Engineer: The site offers exposed hydrocarbon on a helix and a neighbouring strand, bordered by charged side chains. A binder has to cover the greasy part while accommodating those charges. The target is an integrase arm-type DNA-binding domain-containing protein from Aeromonas, and the binder is a nanobody, numbered sequentially along its chain.

The target sequence is: MAKDLLSDSKIKAAKPKEKDYTLSDGEGLQLRVSVQGSKLWVFKYYRPADKTRTNMSFGSYPEVPLAKARELRQGARSLLAQGIDPKAHRDEQAQAAADQQAANSATFVVVN

The starting nanobody is: EVQLVESGGGLVQAGGSLRLSCVASGISIRYLMLAWYRQPPGNERDWVATILATVTVYADSVKGRFTVSRDNAKNTLYLQMNSLEPEDTATYYCWDNNRDIWGQGTLVTVSS

Here is the predicted structure of the unmutated complex.
């Protein structure tokens, strides 16, 4: 629903607390601030296969800046829209299902 | 066992080009989030680029000069490096962020 909620000034102002905490940018993208003060981009989503909640890391702020983390969110969300889990393991059956899903979304590519 | 193996490093003159390879085994790279990092001599590792789905993001220092691509048939990630400068001298690493698996690295030396 709402997205692009963070700003560089808000991120820079975020200080460590007694426990790790997160700041949301919307549409699954969060910044996790550790007790040590490190800032990690986390993308939270539901696995397409079984709808369990999970997450993946996009790297650390400021090394990966806000704009680049948002591009990675777009990439992850595009896979999810195709029914592809961005953390899918190396199962050939999972790969074949993802290939079929991509083919169904594209104009008329037969995928074996 | 999942492994990442980098190759293609070497000595090159400033202004030159190199293509690095990262061959994965034990896992398909088709939809993985993979990154290139580099570690200049005596310094910490710096982020270079990340690929996820069709999205590729680059550090500002390499934007326009470096290109990441993926060859699913060869299970290989490439880093094409053009217009190399002496500050690009580093050991380059391929990284699977979500499994925290690094390759052994490949050394690139750019002479003036």

Analyst: All structures and outcomes here are computed rather than measured. In the starting model, the binder's CDR2 lies along the target helix running through K68, L72 and L79, while CDR1 and CDR3 reach the strand at target M56 to F58. Each mutant is made from the incumbent, the best design so far, and compared with it.

Engineer: If V57F is made in CDR2, does binding suffer?

Analyst: Yes, predicted binding suffers badly. Binder V57 rests against target K68, E71 and L72, and with phenylalanine there is no reliable docked arrangement. A compact side chain suits lying against a helix, so the ring is probably too large.

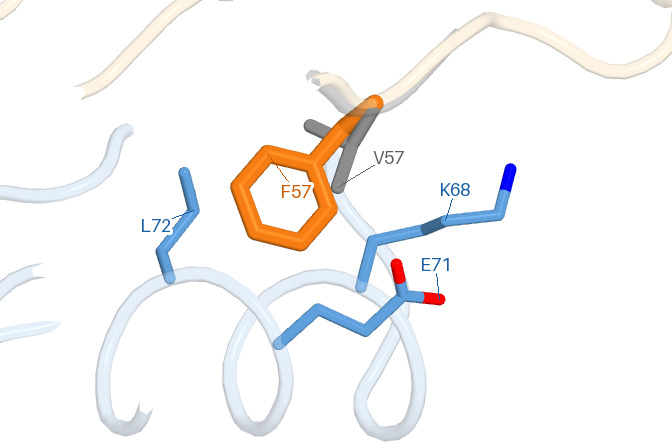
Close-up of V57F with target K68, E71 and L72, showing the old side chain in gray, the new one in orange and target residues in blue. Throughout, dashed lines are the polar contacts of just the one model drawn; only those that persist from model to model count as bonds in the text.

Engineer: In what direction, if any, do R30Y, V55Q and N97Y together move binding?

Analyst: Sharply downward, by prediction. Binder R30 in CDR1 forms a salt bridge with target D99, V55 in CDR2 sits against target E71 and G75, and N97 in CDR3 hydrogen-bonds to the backbone of target S57. The mutant cannot be placed with confidence. It disturbs a charge pair, a nonpolar contact and a hydrogen bond at once, so no single substitution can be blamed.

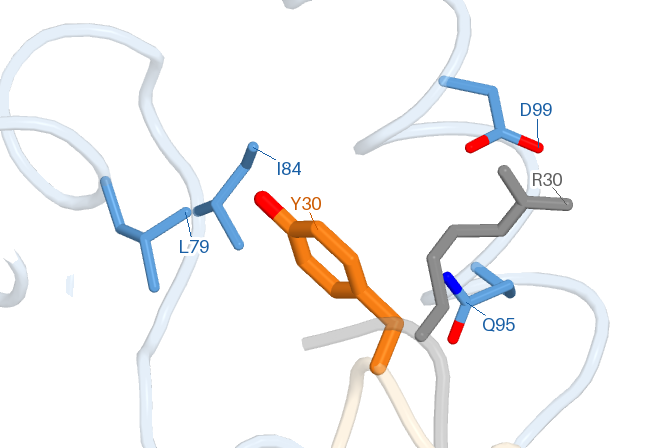
Close-up of R30Y with target L79, I84, Q95 and D99.

Engineer: With V57W, Y58Q and R99T, is binding tightened or loosened?

Analyst: Greatly loosened in the model, with no dependable pose. In the incumbent, binder V57 lies on the helix, its neighbour Y58 makes a backbone hydrogen bond to target K68, and R99 in CDR3 hydrogen-bonds to target H89. Given the phenylalanine result, the bulky tryptophan is a plausible cause, though it is not isolated.

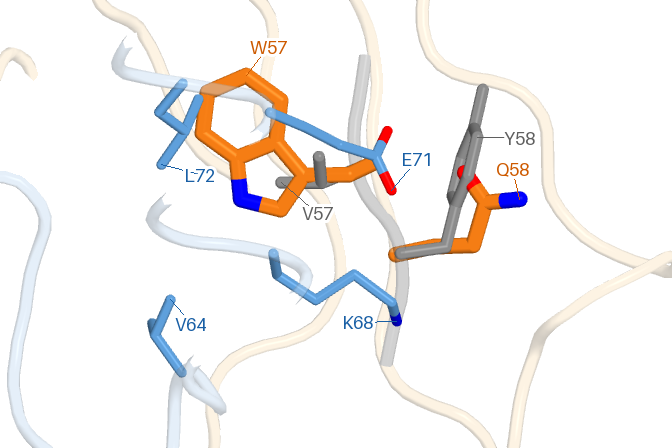
Close-up of V57W and Y58Q with target V64, K68, E71 and L72.

Engineer: Would L52Y cost any binding?

Analyst: Yes, a great deal is predicted to be lost. Binder L52 in CDR2 nestles among target F58, L72, G75 and A76, a nonpolar patch between strand and helix. The tyrosine mutant finds no convincing fit, presumably because a rigid ring with a polar tip suits that space poorly.

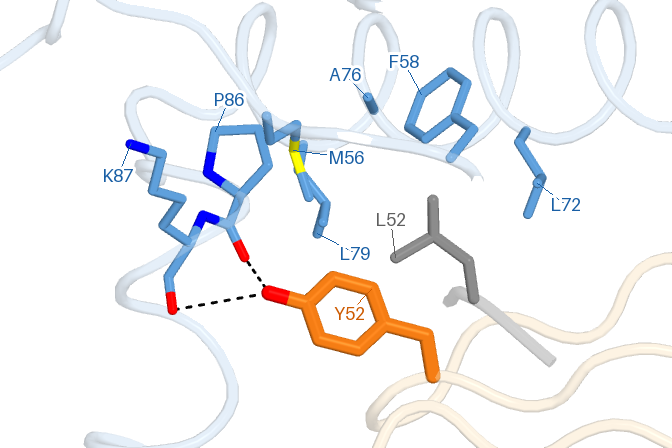
Close-up of L52Y with target M56, F58, L72, A76 and L79.

Engineer: Which way, if either, does N98D take binding?

Analyst: Steeply down, the prediction says. Binder N98 in CDR3 leans on target M56, and with aspartate the placement becomes uncertain. The two side chains are nearly the same size, so the likelier problem is the cost of shielding a negative charge from water beside methionine.

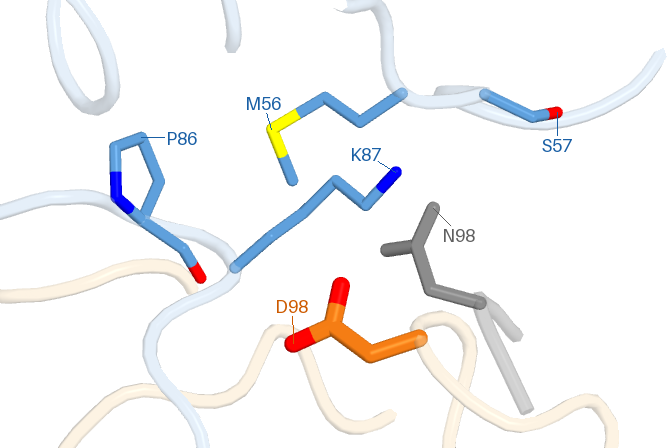
Close-up of N98D with target M56, S57, P86 and K87.

Engineer: Does D100Q tighten or loosen binding?

Analyst: It tightens it, by the look of the model, and this mutant becomes the incumbent. Neither aspartate nor glutamine at this CDR3 position keeps a stable contact with the target, so the contacts don't explain the gain. Removing the charge might affect the loop indirectly.

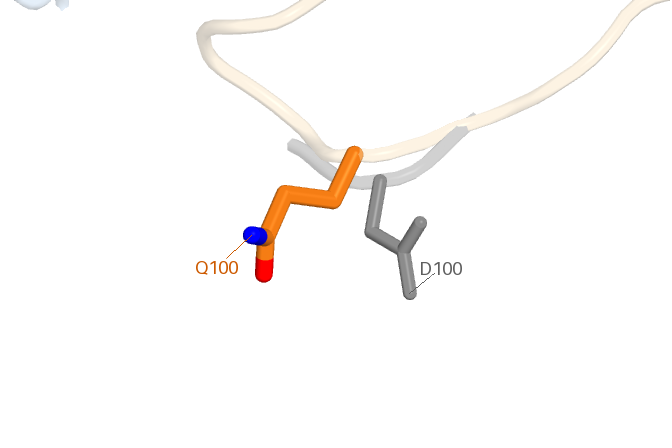
Close-up of D100Q, with no target residue near enough to be drawn.

Engineer: With Q100 carried forward, would M33Y hurt binding?

Analyst: Yes, predicted binding falls heavily. Binder M33 in CDR1 lies against target M56 and F58, and tyrosine leaves the complex without a trustworthy pose. Methionine can bend around its neighbours, which a flat ring may be unable to do here.

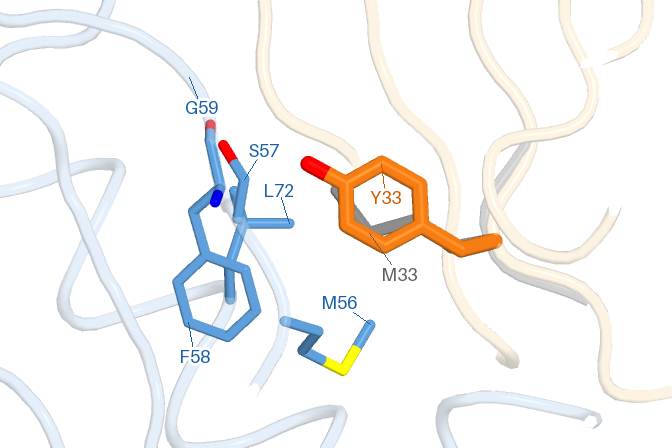
Close-up of M33Y with target M56, S57, F58 and L72.

Engineer: Where does A53V move binding, if anywhere?

Analyst: Far downward, as computed. Binder A53 in CDR2 touches target G75 and L79, and the valine mutant does not dock convincingly. Glycine has no side chain and lets a partner come very close to the helix, so two extra methyl groups may be more than the gap allows.

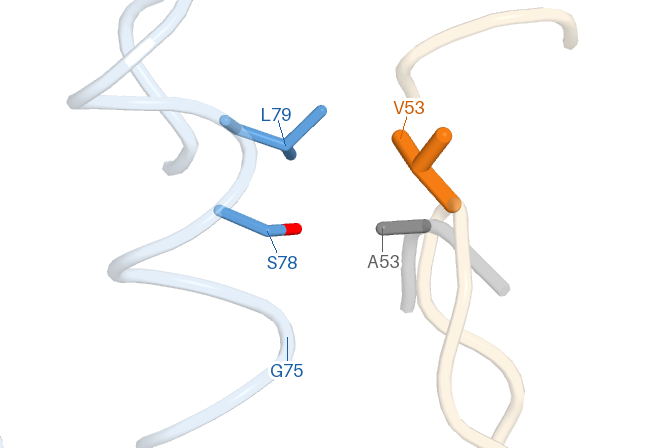
Close-up of A53V with target G75, S78 and L79.

Engineer: Is binding tighter or looser with M33T?

Analyst: Much looser, in the prediction. Methionine's contacts with target M56 and F58 give way to an unresolved pose. Threonine is shorter and more polar, whereas tyrosine is bulkier, so the two results suggest a need for both nonpolar reach and flexibility.

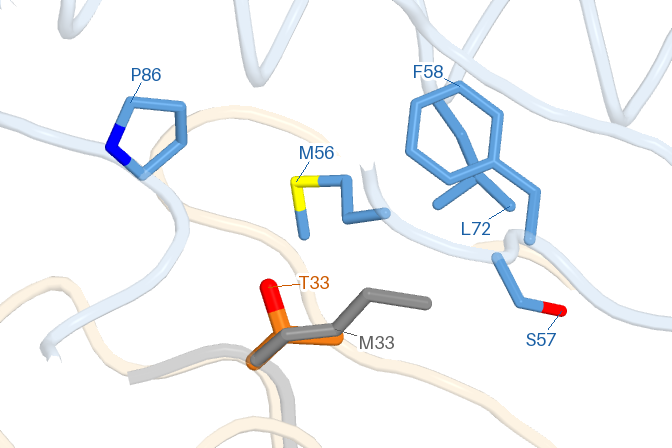
Close-up of M33T with target M56, S57, F58 and L72.

Engineer: If G26A is made, does binding suffer?

Analyst: No, it is predicted to hold about steady, and the incumbent stays. Binder G26 in CDR1 only grazes target Q93, and alanine makes no lasting contact. At the edge of the interface, an added methyl group apparently matters little.

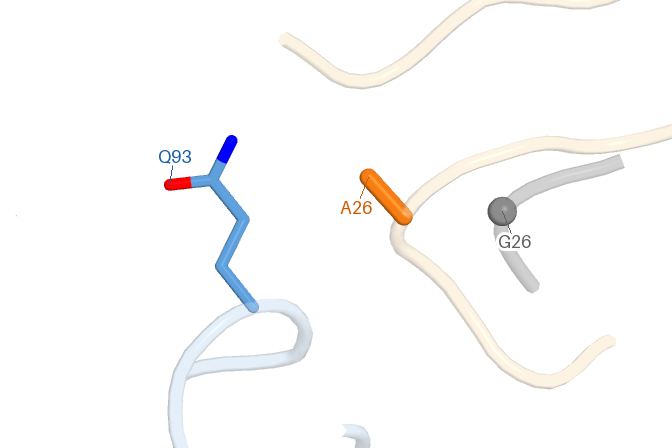
Close-up of G26A with target Q93.

Engineer: In what direction, if any, does L52I shift binding?

Analyst: Upward in the model, making this the incumbent. Binder L52 now touches target L72, G75 and A76, and isoleucine keeps those while adding L79. It has leucine's size and greasiness but branches nearer the backbone, which seems to match the helix surface better without tyrosine's bulk.

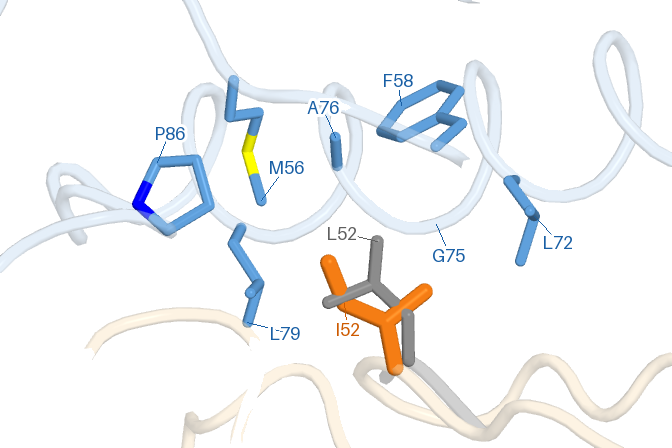
Close-up of L52I with target F58, L72, G75, A76 and L79.

Engineer: On top of Q100 and I52, do G26K, Y58A and R99T tighten or loosen binding?

Analyst: They tighten it, going by the prediction, and all three pass into the incumbent. Binder G26 skims target D91 and E92, while K26 holds no contact. Binder Y58 only brushes target K68 at this stage, whereas A58 makes a backbone hydrogen bond to it, which needs no ring. Binder T99 gives up arginine's hydrogen bond and packing with target H89. Elsewhere, framework W47 gains contact with target K68, and binder K63 no longer sits near that like charge. A better setting for target K68 may explain the gain, but the credit belongs to the group.

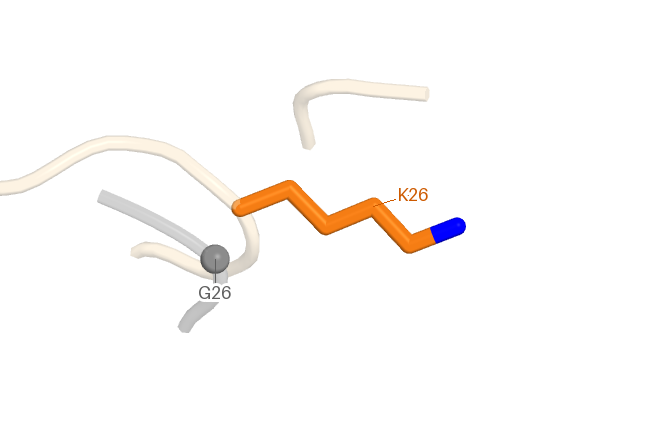
Close-up of G26K, with no target residue near enough to be drawn.

Engineer: Would Y31R, A58Y and T99R together harm binding?

Analyst: Yes, predicted binding drops severely. In CDR1, binder R31 touches target L79 and I84 as tyrosine does, though a charged group is probably a poorer cover for them. Binder Y58 keeps the backbone bond to target K68, and R99 makes only glancing contact with target H89. The pose moves, with binder I27 losing H89 and N98 gaining a hydrogen bond to the backbone of target P86. The three effects cannot be separated.

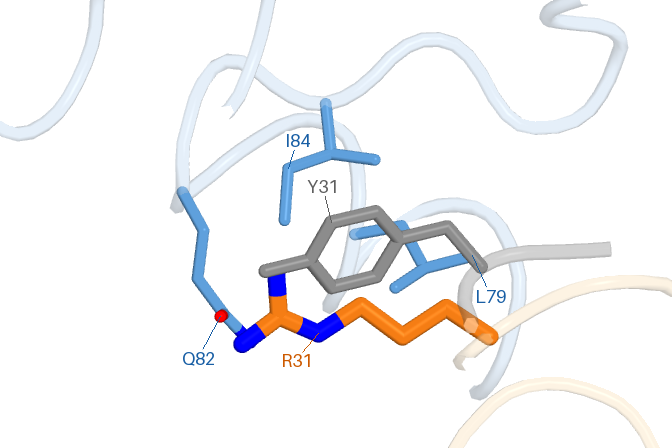
Close-up of Y31R with target L79, Q82 and I84.

Engineer: Which way does binding go, if at all, with A53V, A58Y and T99R?

Analyst: A long way down, as modelled. The incumbent has binder A53 against target G75 and L79, A58 bonded to target K68, and T99 free of steady contact. The mutant has no credible pose. It combines possible crowding at the helix with two reversions, and any of these could contribute.

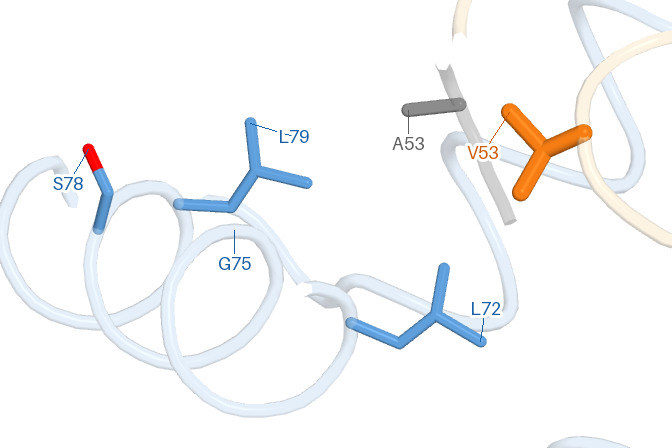
Close-up of A53V with target L72, G75, S78 and L79.

Engineer: With A53V alone on this incumbent, is binding tightened or loosened?

Analyst: Plainly loosened in the prediction, though less than with the reversions. Valine keeps target L79 but loses G75, and the binder shifts. Binder I52 picks up target M56 and F58, and W47 reaches target P65, but Y31 comes off target L79 and I84. This supports the idea that valine pushes the loop away from a close fit over glycine.

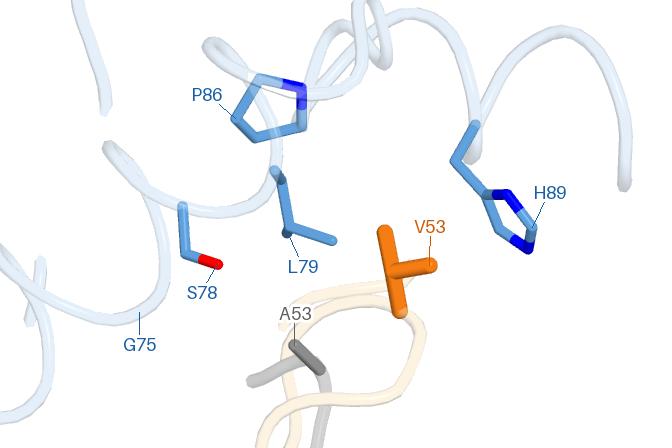
Close-up of A53V with target G75, S78, L79, P86 and H89.

Engineer: If Y31R, A53V and A58Y are combined, does binding suffer?

Analyst: Yes, it is expected to weaken clearly, and the incumbent stays. Binder position 31 moves from target L79 and I84 to H89 and R90, where arginine meets a like charge. Binder V53 trades target G75 for P86 while keeping L79, and Y58 retains the backbone bond to target K68. The shifted pose gains the same I52 and W47 contacts as with valine alone, but binder I27 loses target H89 and W47 loses its backbone bond to target E63. Both heavier losses from this incumbent contain T99R, which casts suspicion on that arginine without proving it responsible.

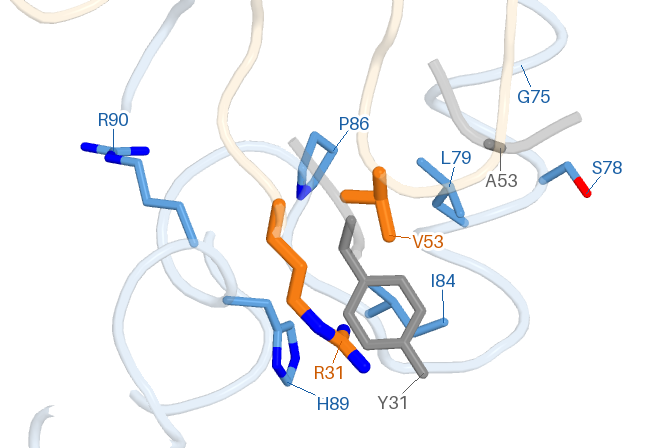
Close-up of Y31R and A53V with target G75, L79, I84, H89 and R90.

Engineer: Which design comes out best overall?

Analyst: The one carrying G26K, L52I, Y58A, R99T and D100Q. Its predicted binding is far better than the start's, and its interface is modelled with confidence.

Its sequence is: EVQLVESGGGLVQAGGSLRLSCVASKISIRYLMLAWYRQPPGNERDWVATIIATVTVAADSVKGRFTVSRDNAKNTLYLQMNSLEPEDTATYYCWDNNTQIWGQGTLVTVSS

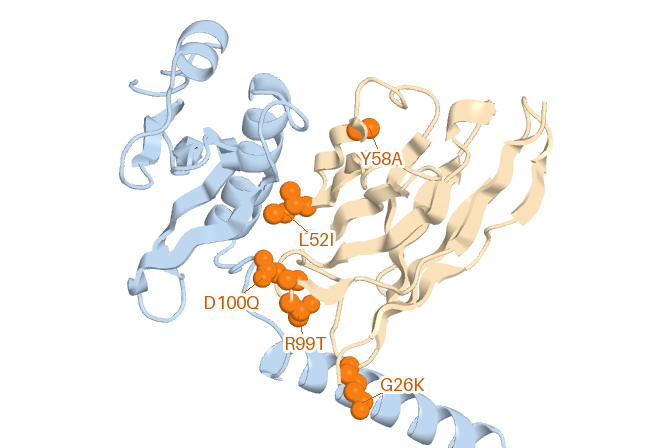
The whole final complex, with the target pale blue, the binder pale orange and side chains that differ from the start as orange spheres.

Engineer: So what does this target want from a binder?

Analyst: The predictions favor closely fitted nonpolar side chains along the target helix: isoleucine at binder 52 over L72, G75, A76 and L79, little alanine at 53 against G75, and compact valine at 57. Binder T50 and V55 complete that surface. Flexible M33 covers target M56 and F58, and Y31 covers target L79 and I84.

Around this core, the favored design keeps backbone hydrogen bonds from binder W47 to target E63 and from binder A58 to target K68, a salt bridge from binder D60 to that same lysine, and a hydrogen bond from binder N97 to the backbone of target S57. It has neutral side chains at binder 98 and 100, and also at 99, where the evidence comes only from combinations.

The predictions argue against aromatic rings at binder 33, 52 and 57, a short polar residue at 33, valine's extra bulk at 53, and a negative charge at 98. In this core, matching the shape appears to matter more than adding hydrophobic bulk.